Designing a minibinder against a fungal Tat pathway signal sequence protein

The target is a protein from the leotiomyceta fungi annotated as "Tat pathway signal sequence", possibly a single domain of it.

Target sequence: MLSAPAQSAVEYKPIVYSSGFGIEKSPFQGPPSDENNELWSDLYNFGITRLSTDEARPLENKTLPLPDQEGGYIVQLSVFHQLHCLNLVRRGLYGEVDFSNIDDLLGIEHLDHCIDTIRQGIMCHSDVTPLTFARQDKTGPMKAVAEVVHSCRNFERVQLWALKRRVKENFDRMAVVDNDPLGWGSYQYVP

Our starting binder, 93 residues long: MIIKIKLGELSEETKKIMIEILEALIEIVEEELEENKKNGDKDDDDLYVLHLNLRKILHAFKWALDKKENDDKAPKSTTLVIDDDGVRVEQER

The two are predicted to dock like this:
């Protein structure tokens, strides 16, 4: 069983999905605009999280300590990374791909990474909710109905947990902490 | 406590008034957040959350009012749900 500090925020509730068509379109849909870009960004823009030493100690994977006076260890919850990636793919869908600049955000290589990250997340959680079939009229064909009840994590609780732990100020990303409690200050991923 | 507001059941006049109120509240919250930042007050989590929730509500009202983005019954299917955990927008039949 892997350690997840945010597990204490996890609870499940029933949510009925909307179809995303016609009268069930949501404010998250449509061509990118200042308003819907803000709506998407607000889902995850606090996604850099500070863990205490006690929260970090049982982590399966090491992470780096923060170099500020408060200390602790930096993580990002995977759901916020996935939402960030999905928003970038959305913008790319509407033609905001930058083929001339291998930028971190809208460059094709980063968008390709974003698609694969979302695929992994979907497979990792493997939603087993049975989508049902119905007829629109008595003689019509069976059609899938995606607007069914799903058992979902309460996203707002996870969001609040992370928001309260957000790293509020810039820090020197080049700083090396050599006296952190776990001895992780020089951790380097080696493939 | 759960509050559910079906935005399509509100008149266009009511939605416009709510948008003006929300914009004013958001401006006040933004000014307070900026003042706290200047004074070095870093314990603004509740105010930060309020700001995010007010923006969610504002966007939902604007969406429900925008006739260009809505088909026949789209505004009637948008519901704001407010509970102990925050604000979310649902599309319901």
């Amino acid at each position: 069983m892997l350690s997840a500090p945010a597990q204490s925020a996890v609870e499940y509730k029933p949510i009925v999905y909307s179809s995303g068509f016609g009268i069930e379109k949501s404010p998250f849909q449509g061509p990118p605009s200042d308003e819907n870009n803000e709506l998407w960004s607000d889902l995850y823009n606090f996604g850099i999280t500070r863990l205490s030493t006690d929260e970090a100690r049982p982590l399966e994977n090491k992470t780096l300590p923060l170099p500020d006076q408060e200390g602790g260890y930096i993580v990002q919850l995977s759901v916020f990374h996935q939402l960030h990636c999905l928003n970038l793919v959305r913008r790319g869908l509407y033609g905001e791909v930058d083929f001339s600049n291998i930028d971190d955000l809208l460059g094709i290589e980063h968008l390709d990474h974003c698609i694969d990250t979302i695929r992994q997340g979907i497979m990792c959680h493997s939603d087993v909710t049975p989508l049902t079939f119905a007829r629109q009229d008595k003689t019509g064909p069976m059609k899938a109905v995606a607007e069914v009840v799903h058992s979902c994590r309460n996203f707002e609780r996870v969001q609040l947990w992370a928001l309260k732990r957000r790293v509020k100020e810039n820090f020197d990303r080049m700083a090396v902490v050599d006296n952190d409690p776990l001895g992780w200050g020089s951790y380097q991923y080696v493939p | 406590m759960i509050i559910k507001i079906k935005l399509g059941e509100l008149s266009e006049e009511t939605k416009k008034i709510m948008i003006e109120i929300l914009e004013a509240l958001i401006e006040i919250v933004e000014e307070e957040l900026e003042e706290n930042k200047k004074n070095g007050d870093k314990d603004d989590d509740d105010l930060y959350v309020l700001h995010l929730n007010l923006r969610k509500i504002l966007h939902a009202f604007k969406w429900a009012l925008d006739k260009k983005e809505n088909d026949d019954k789209a505004p009637k299917s948008t519901t704001l749900v407010i509970d102990d955990d925050g604000v979310r927008v649902e599309q319901e039949r």

The target's site spans a helix carrying E35, E38 and D42, another carrying L160 and L163, the nearby R166 and K168, and a loop from I23 to P27. All structures and binding effects here are computed estimates that would need confirming by experiment. Each mutant is built on and compared with the current lead, initially the starting design. Mutations are always in the binder.

1. In the binder's second helix, D45 forms salt bridges with the target's R166 and K168, while K56 grazes its E156 and Q159. Can D45W with K56N be regarded as beneficial? No, the pair is predicted to be highly detrimental. No reliable pose emerges, plausibly because a bulky, neutral tryptophan cannot replace a carboxylate between basic residues.

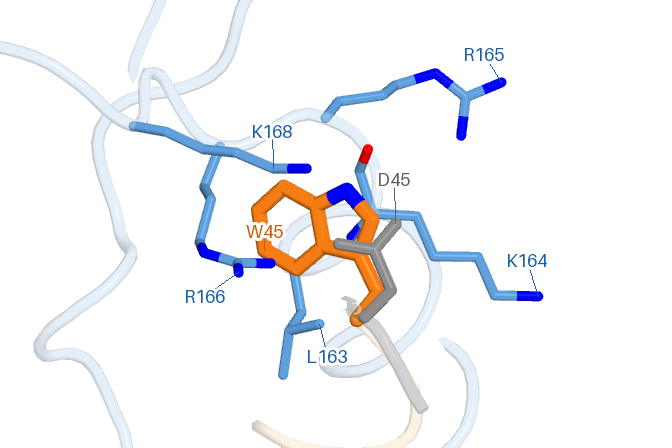
D45W, overlaid on the earlier pose near the target's L163, K164, R166 and K168, with the old side chain gray, the new one orange and target residues blue. These views use one predicted model apiece and draw its polar contacts as dashes; some don't hold up in repeat predictions, and the text doesn't count them.

2. Suppose we introduce K62R, A74S, P75A and Q91F. K62 pairs with the target's E35, A74 brushes its I23, P75 has no steady partner, and Q91, on the third strand, lies against its S18, E24 and S26. What happens to binding? It is predicted to stay put. R62 keeps the salt bridge and F91 the same neighbours, so little seems to be gained.

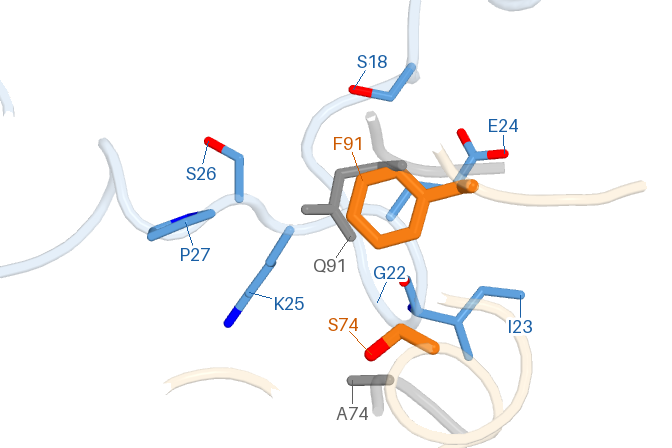
Q91F and A74S beside the target's S18 and G22 to P27.

3. L52 rests on the target's D42 and K62 pairs with its E35; T78, on the second strand, has no lasting contact, and V87 skims the target's E156. What's the verdict on L52H, K62R, T78Y and V87A? Favourable: predicted binding improves, and this becomes the current lead. H52 settles against the target's F46 and L163. Y78 lies along the target's E24 to S26, hydrogen bonding to S18 and the backbone of E24 and K25. Both rings probably help, though neither is tested alone.

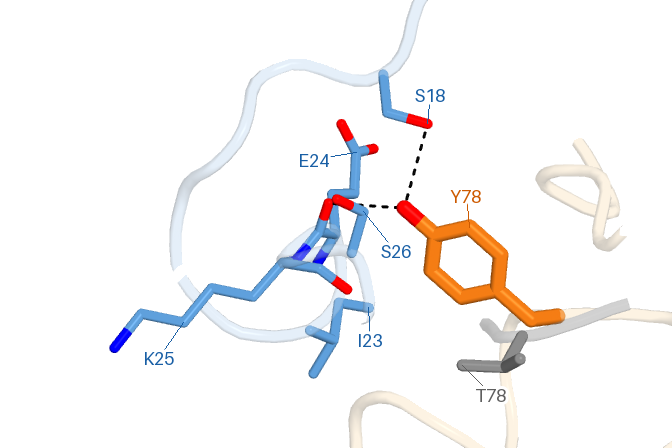
T78Y with the target's S18 and I23 to S26.

4. A74, in the third helix, now sits against the target's I23 and K25, while T79 has no steady partner. Are A74N and T79A beneficial? No, they are computed to be detrimental. N74 only brushes I23, and the binder's S77 loses its hydrogen bond to that residue's backbone. Looser packing here may be responsible.

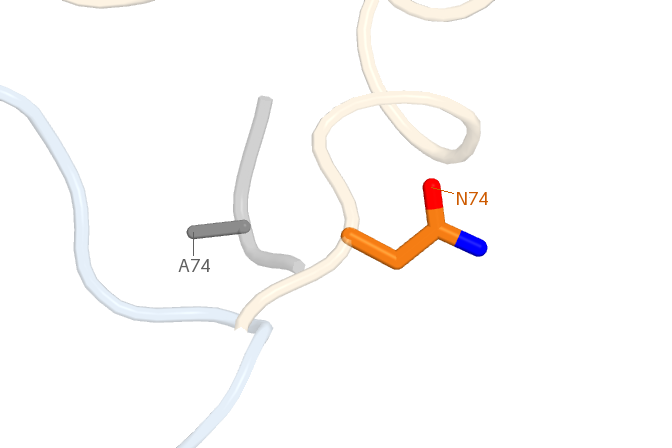
A74N, with the earlier binder overlaid on the new pose and no target residue near enough to draw.

5. K37, in the first helix, and A87 only graze the target's E169 and E156, respectively. What happens with K37W and A87Y? Predicted binding falls sharply. The pose shifts, neither ring finds much contact, and the binder's V49 leaves the target's L163. The added bulk may unseat the binder, despite new salt bridges elsewhere.

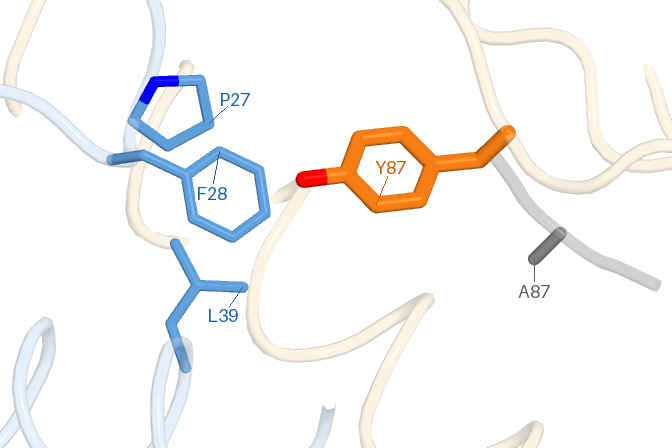
A87Y near the target's P27, F28 and L39, with the earlier binder overlaid on the new pose.

6. D45 still pairs with the target's R166 and K168, and the loop residue D85 contacts its N154 and R157. What's the verdict on D45N and D85E? Unfavourable, with weaker predicted binding. E85 keeps the same partners, whereas N45 trades its salt bridges for a hydrogen bond to the target's K164 backbone. Since asparagine nearly matches aspartate in shape, the missing charge is the likely cause.

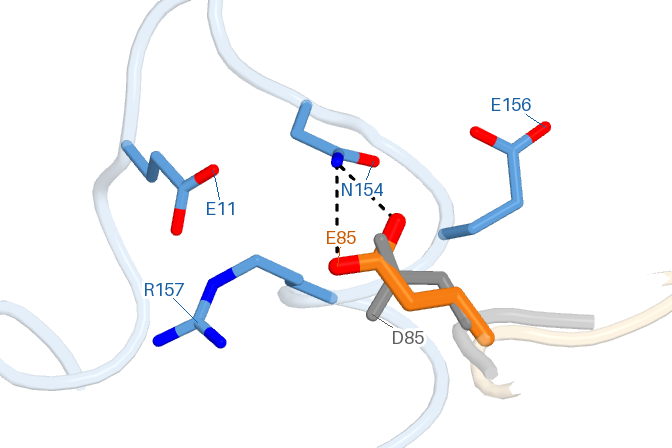
D85E among the target's E11, N154, E156 and R157.

7. The loop residue K42 makes a backbone hydrogen bond to the target's K168, and K73 lightly touches its I23. Do K42Y and K73H help? No, they are predicted to be strongly detrimental. Y42 loses that bond and the binder's A74 comes off I23. Perhaps the loop cannot hold its position with so large a ring.

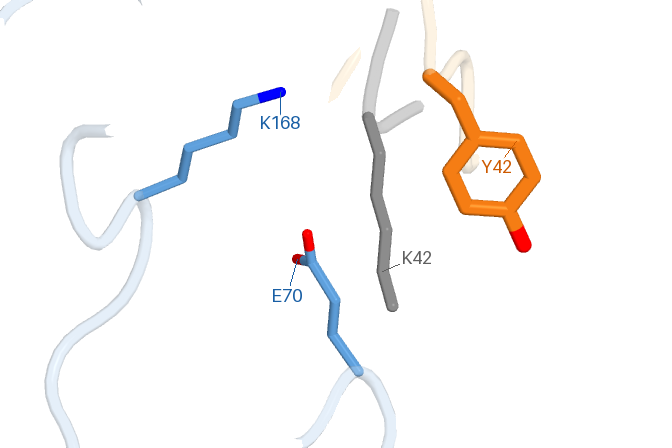
K42Y near the target's E70 and K168.

8. Take K42 again, bonded to the target's K168, and T79, which has no steady partner. What happens with K42T and T79A? Predicted binding increases, giving a new current lead. T42 keeps the backbone bond and A79 gains no partner, so the contacts do not explain the gain.

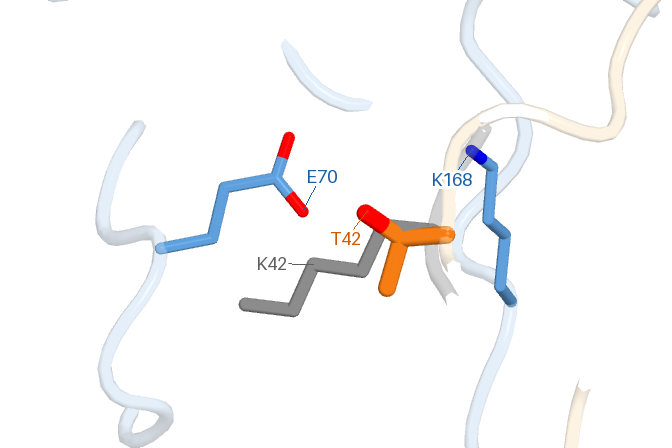
K42T near the target's E70 and K168.

9. K37 and D71 skim the target's E169 and G22. R88 rests on its E156, near the like-charged K13, and Q91 touches its S18 and hydrogen bonds to E24. What's the verdict on K37V, D71E, R88Y and Q91M? Neutral: computed binding is essentially unchanged. Y88 removes the repulsion and the binder's D85 gains a salt bridge to the target's R157, but M91 keeps only packing against E24. These effects may cancel.

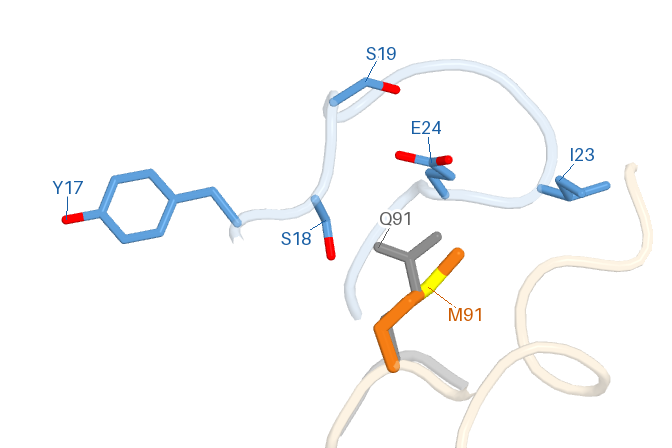
Q91M beside the target's Y17, S18, I23 and E24.

10. H52 sits on the target's F46 and L163, W63 on its S26 and P27, and Q91 on its S18 and E24; E69 grazes its S33 and N36. Can H52Y, W63F, E69N and Q91E be called beneficial? No, the predicted loss is large. F63 keeps its partners and Y52 even adds the target's Q159 and L160, but the binder's K56 loses its hydrogen bond to Q159. E91 leaves E24, plausibly repelled by the matching charge.

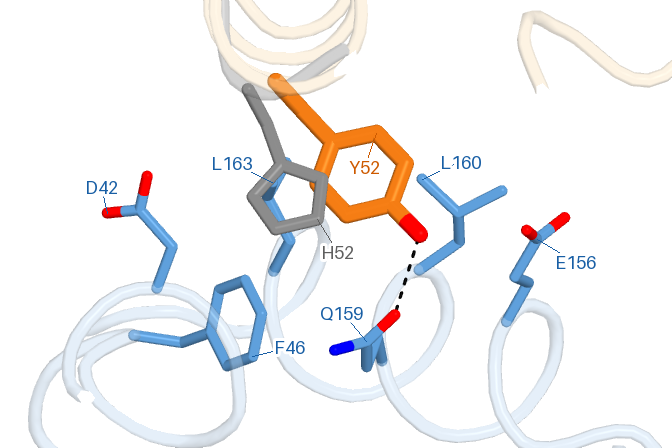
H52Y among the target's F46, Q159, L160 and L163.

11. V29 has no steady partner, E69 and D71 touch the target only lightly, and R88 rests on its E156. What happens with V29A, E69Q, D71G and R88Y? Modelled binding decreases. Y88 stays on E156, but the binder's H52 and H59 lose contacts with the target's F46 and D42. R88Y appeared in a neutral mutant, so perhaps alanine and glycine loosen the helices they sit in.

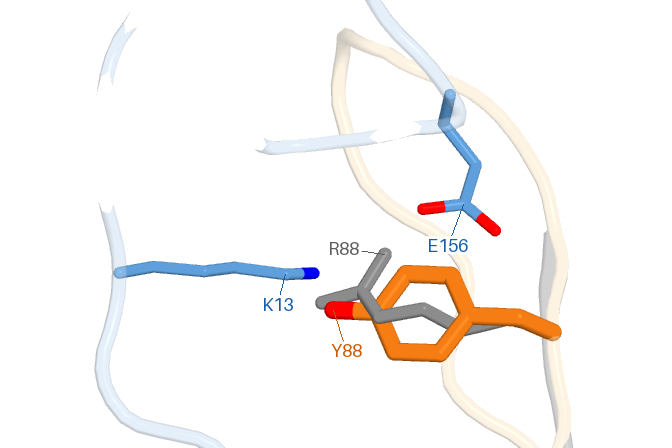
R88Y beside the target's K13 and E156.

12. D46 brushes the target's K164, R62 pairs with its E35, K73 leans on its I23, and V89 on its P27. What's the verdict on D46S, R62E, K73T and V89K? Very unfavourable in the prediction, with no dependable pose. Turning a salt bridge into repulsion and putting a charge on a hydrophobic contact are both plausible causes.

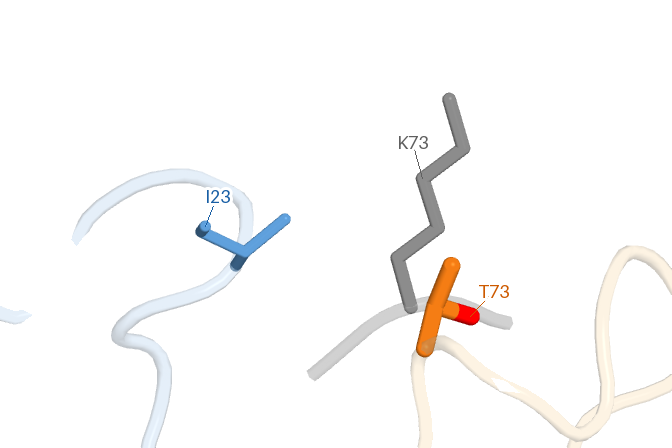
K73T, overlaid on the earlier pose beside the target's I23.

13. H52 lies against the target's F46 and L163, and the terminal R93 has no lasting contact. Are H52W and R93Y beneficial? No, they are predicted to be detrimental. Y93 gains a hydrogen bond to the target's E24, but W52 leaves F46 for Q159 and L160. As with tyrosine, the binder's K56 loses its bond to Q159, suggesting that larger rings crowd this spot.

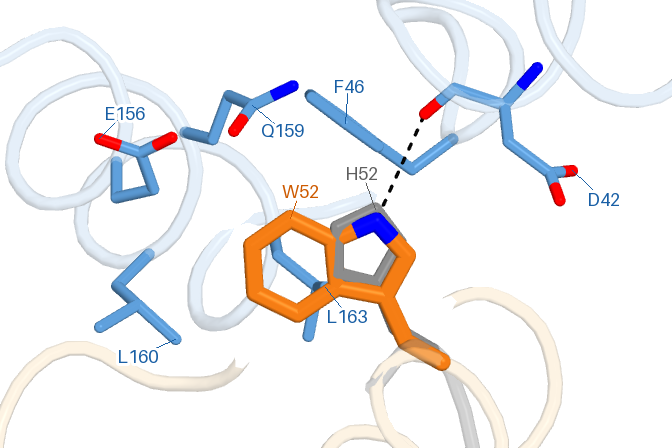
H52W among the target's F46, Q159, L160 and L163.

14. Y48 covers the target's L163 and R166, and K56 hydrogen bonds to its Q159. What happens with Y48T and K56Y? Predicted binding decreases. T48 hydrogen bonds to R166 but no longer reaches L163, and Y56 gives up Q159 for the target's L39. The binder's H52 also leaves the target's F46, so poorer cover of this hydrophobic patch may be the cost.

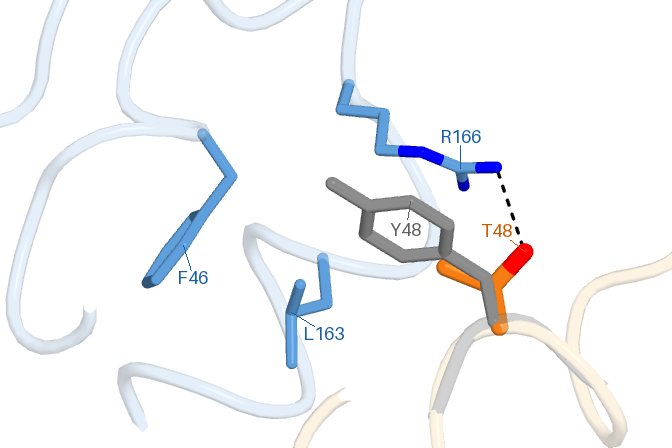
Y48T near the target's F46, L163 and R166.

15. S77 touches the target's I23 and hydrogen bonds to its backbone, while Q91 contacts the target's S18 and E24. What's the verdict on S77K and Q91F? Favourable: computed binding improves, and this is now the current lead. K77 loses the bond but stays on I23. F91 spreads over the target's V16, Y17, S18, E24 and E147, and the binder's R93 bonds to the E147 backbone. That broader contact probably helps, but Q91F appeared in a neutral mutant earlier, so it may need K77 or the intervening mutations.

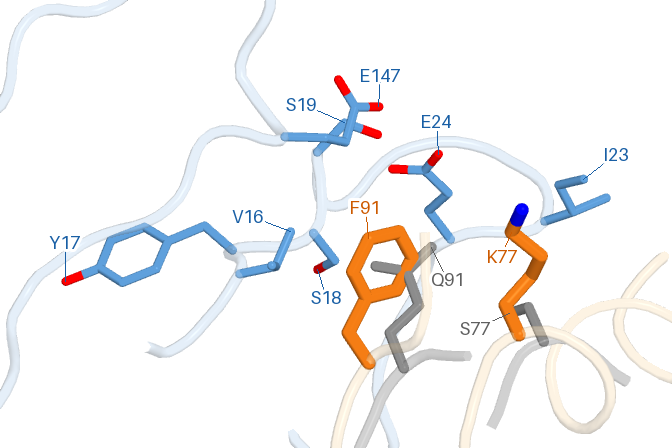
Q91F and S77K with the target's V16 to S19, I23, E24 and E147.

16. L22, in the first helix, has no steady partner, and A74 rests on the target's I23. Do L22V and A74N help? No, they are predicted to be inconsequential. This time N74 stays against I23, which may be why it is tolerated, although the binder's K73 slips off.

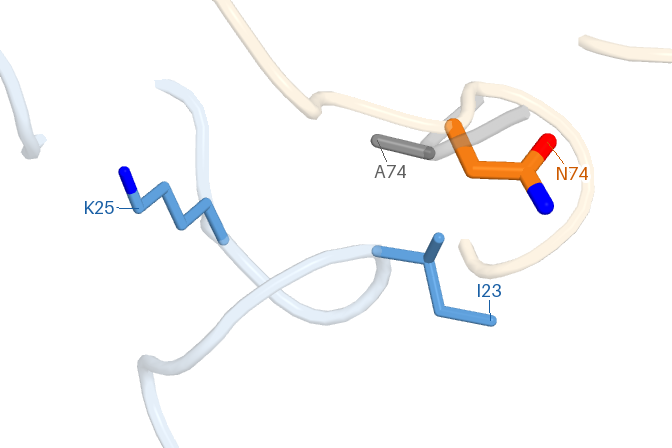
A74N beside the target's I23 and K25.

17. V49 nestles against the target's L160 and L163, A87 and R88 lie by its E156, and F91 covers the patch around its V16. What happens with V49R, A87M, R88L and F91M? Predicted binding drops steeply, and no credible pose remains. Forcing a charged arginine against leucines is a likely cause, though the other mutations may contribute.

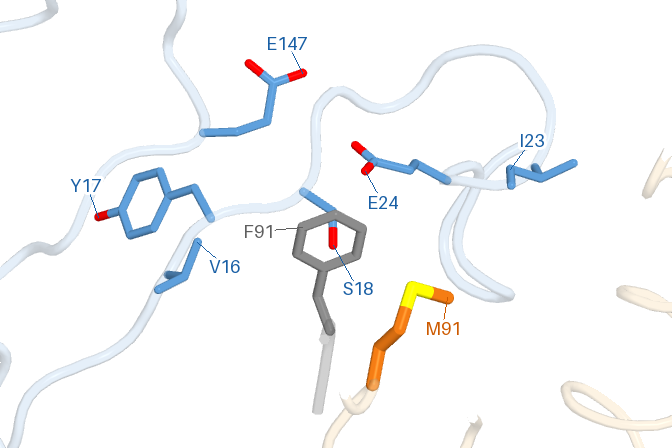
F91M, shown with the target's V16 to S18, I23, E24 and E147.

The best design overall is mutant 15, which carries K42T, L52H, K62R, S77K, T78Y, T79A, V87A and Q91F. It is predicted to bind far better than the start, with a confidently modelled interface.

Final sequence: MIIKIKLGELSEETKKIMIEILEALIEIVEEELEENKKNGDTDDDDLYVLHHNLRKILHAFRWALDKKENDDKAPKKYALVIDDDGARVEFER

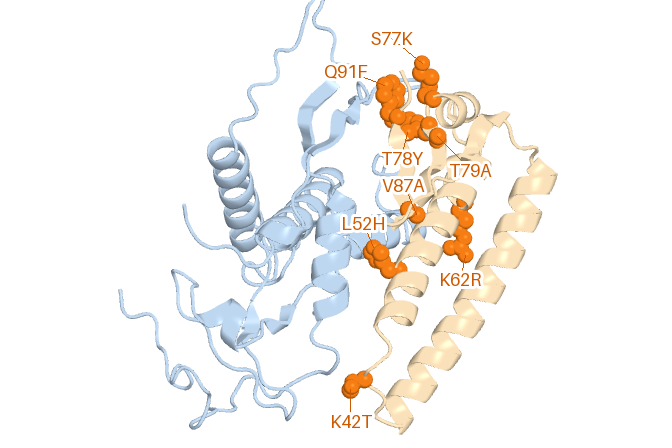
The final complex, with the target pale blue, the binder pale orange and side chains that differ from the start as orange spheres.

So what does this target want? The predictions favour a second helix that matches its surface: acidic D45, joined by the preceding D44, faces the target's R166 and K168, while basic R55 and R62 face its E35, E38 and D42. Between them, the binder's Y48, V49 and compact H52 cover the hydrophobic patch of the target's F46, L160 and L163, and K56 and H59 add hydrogen bonds. The binder's T42 keeps a backbone bond to the target's K168. On the other flank, the binder's aromatic W63, Y78 and F91 lie along the target's V16 to S18 and E24 to P27, with positions 73, 74 and 77 around the target's I23.

Most mutations are tested in groups, so the cautions are inferences. In the binder, the predictions argue against removing the charge at 45, acids at 62 or 91, charges at 49 or 89, a small residue at 48, rings larger than histidine at 52, and bulk at 42 or 87.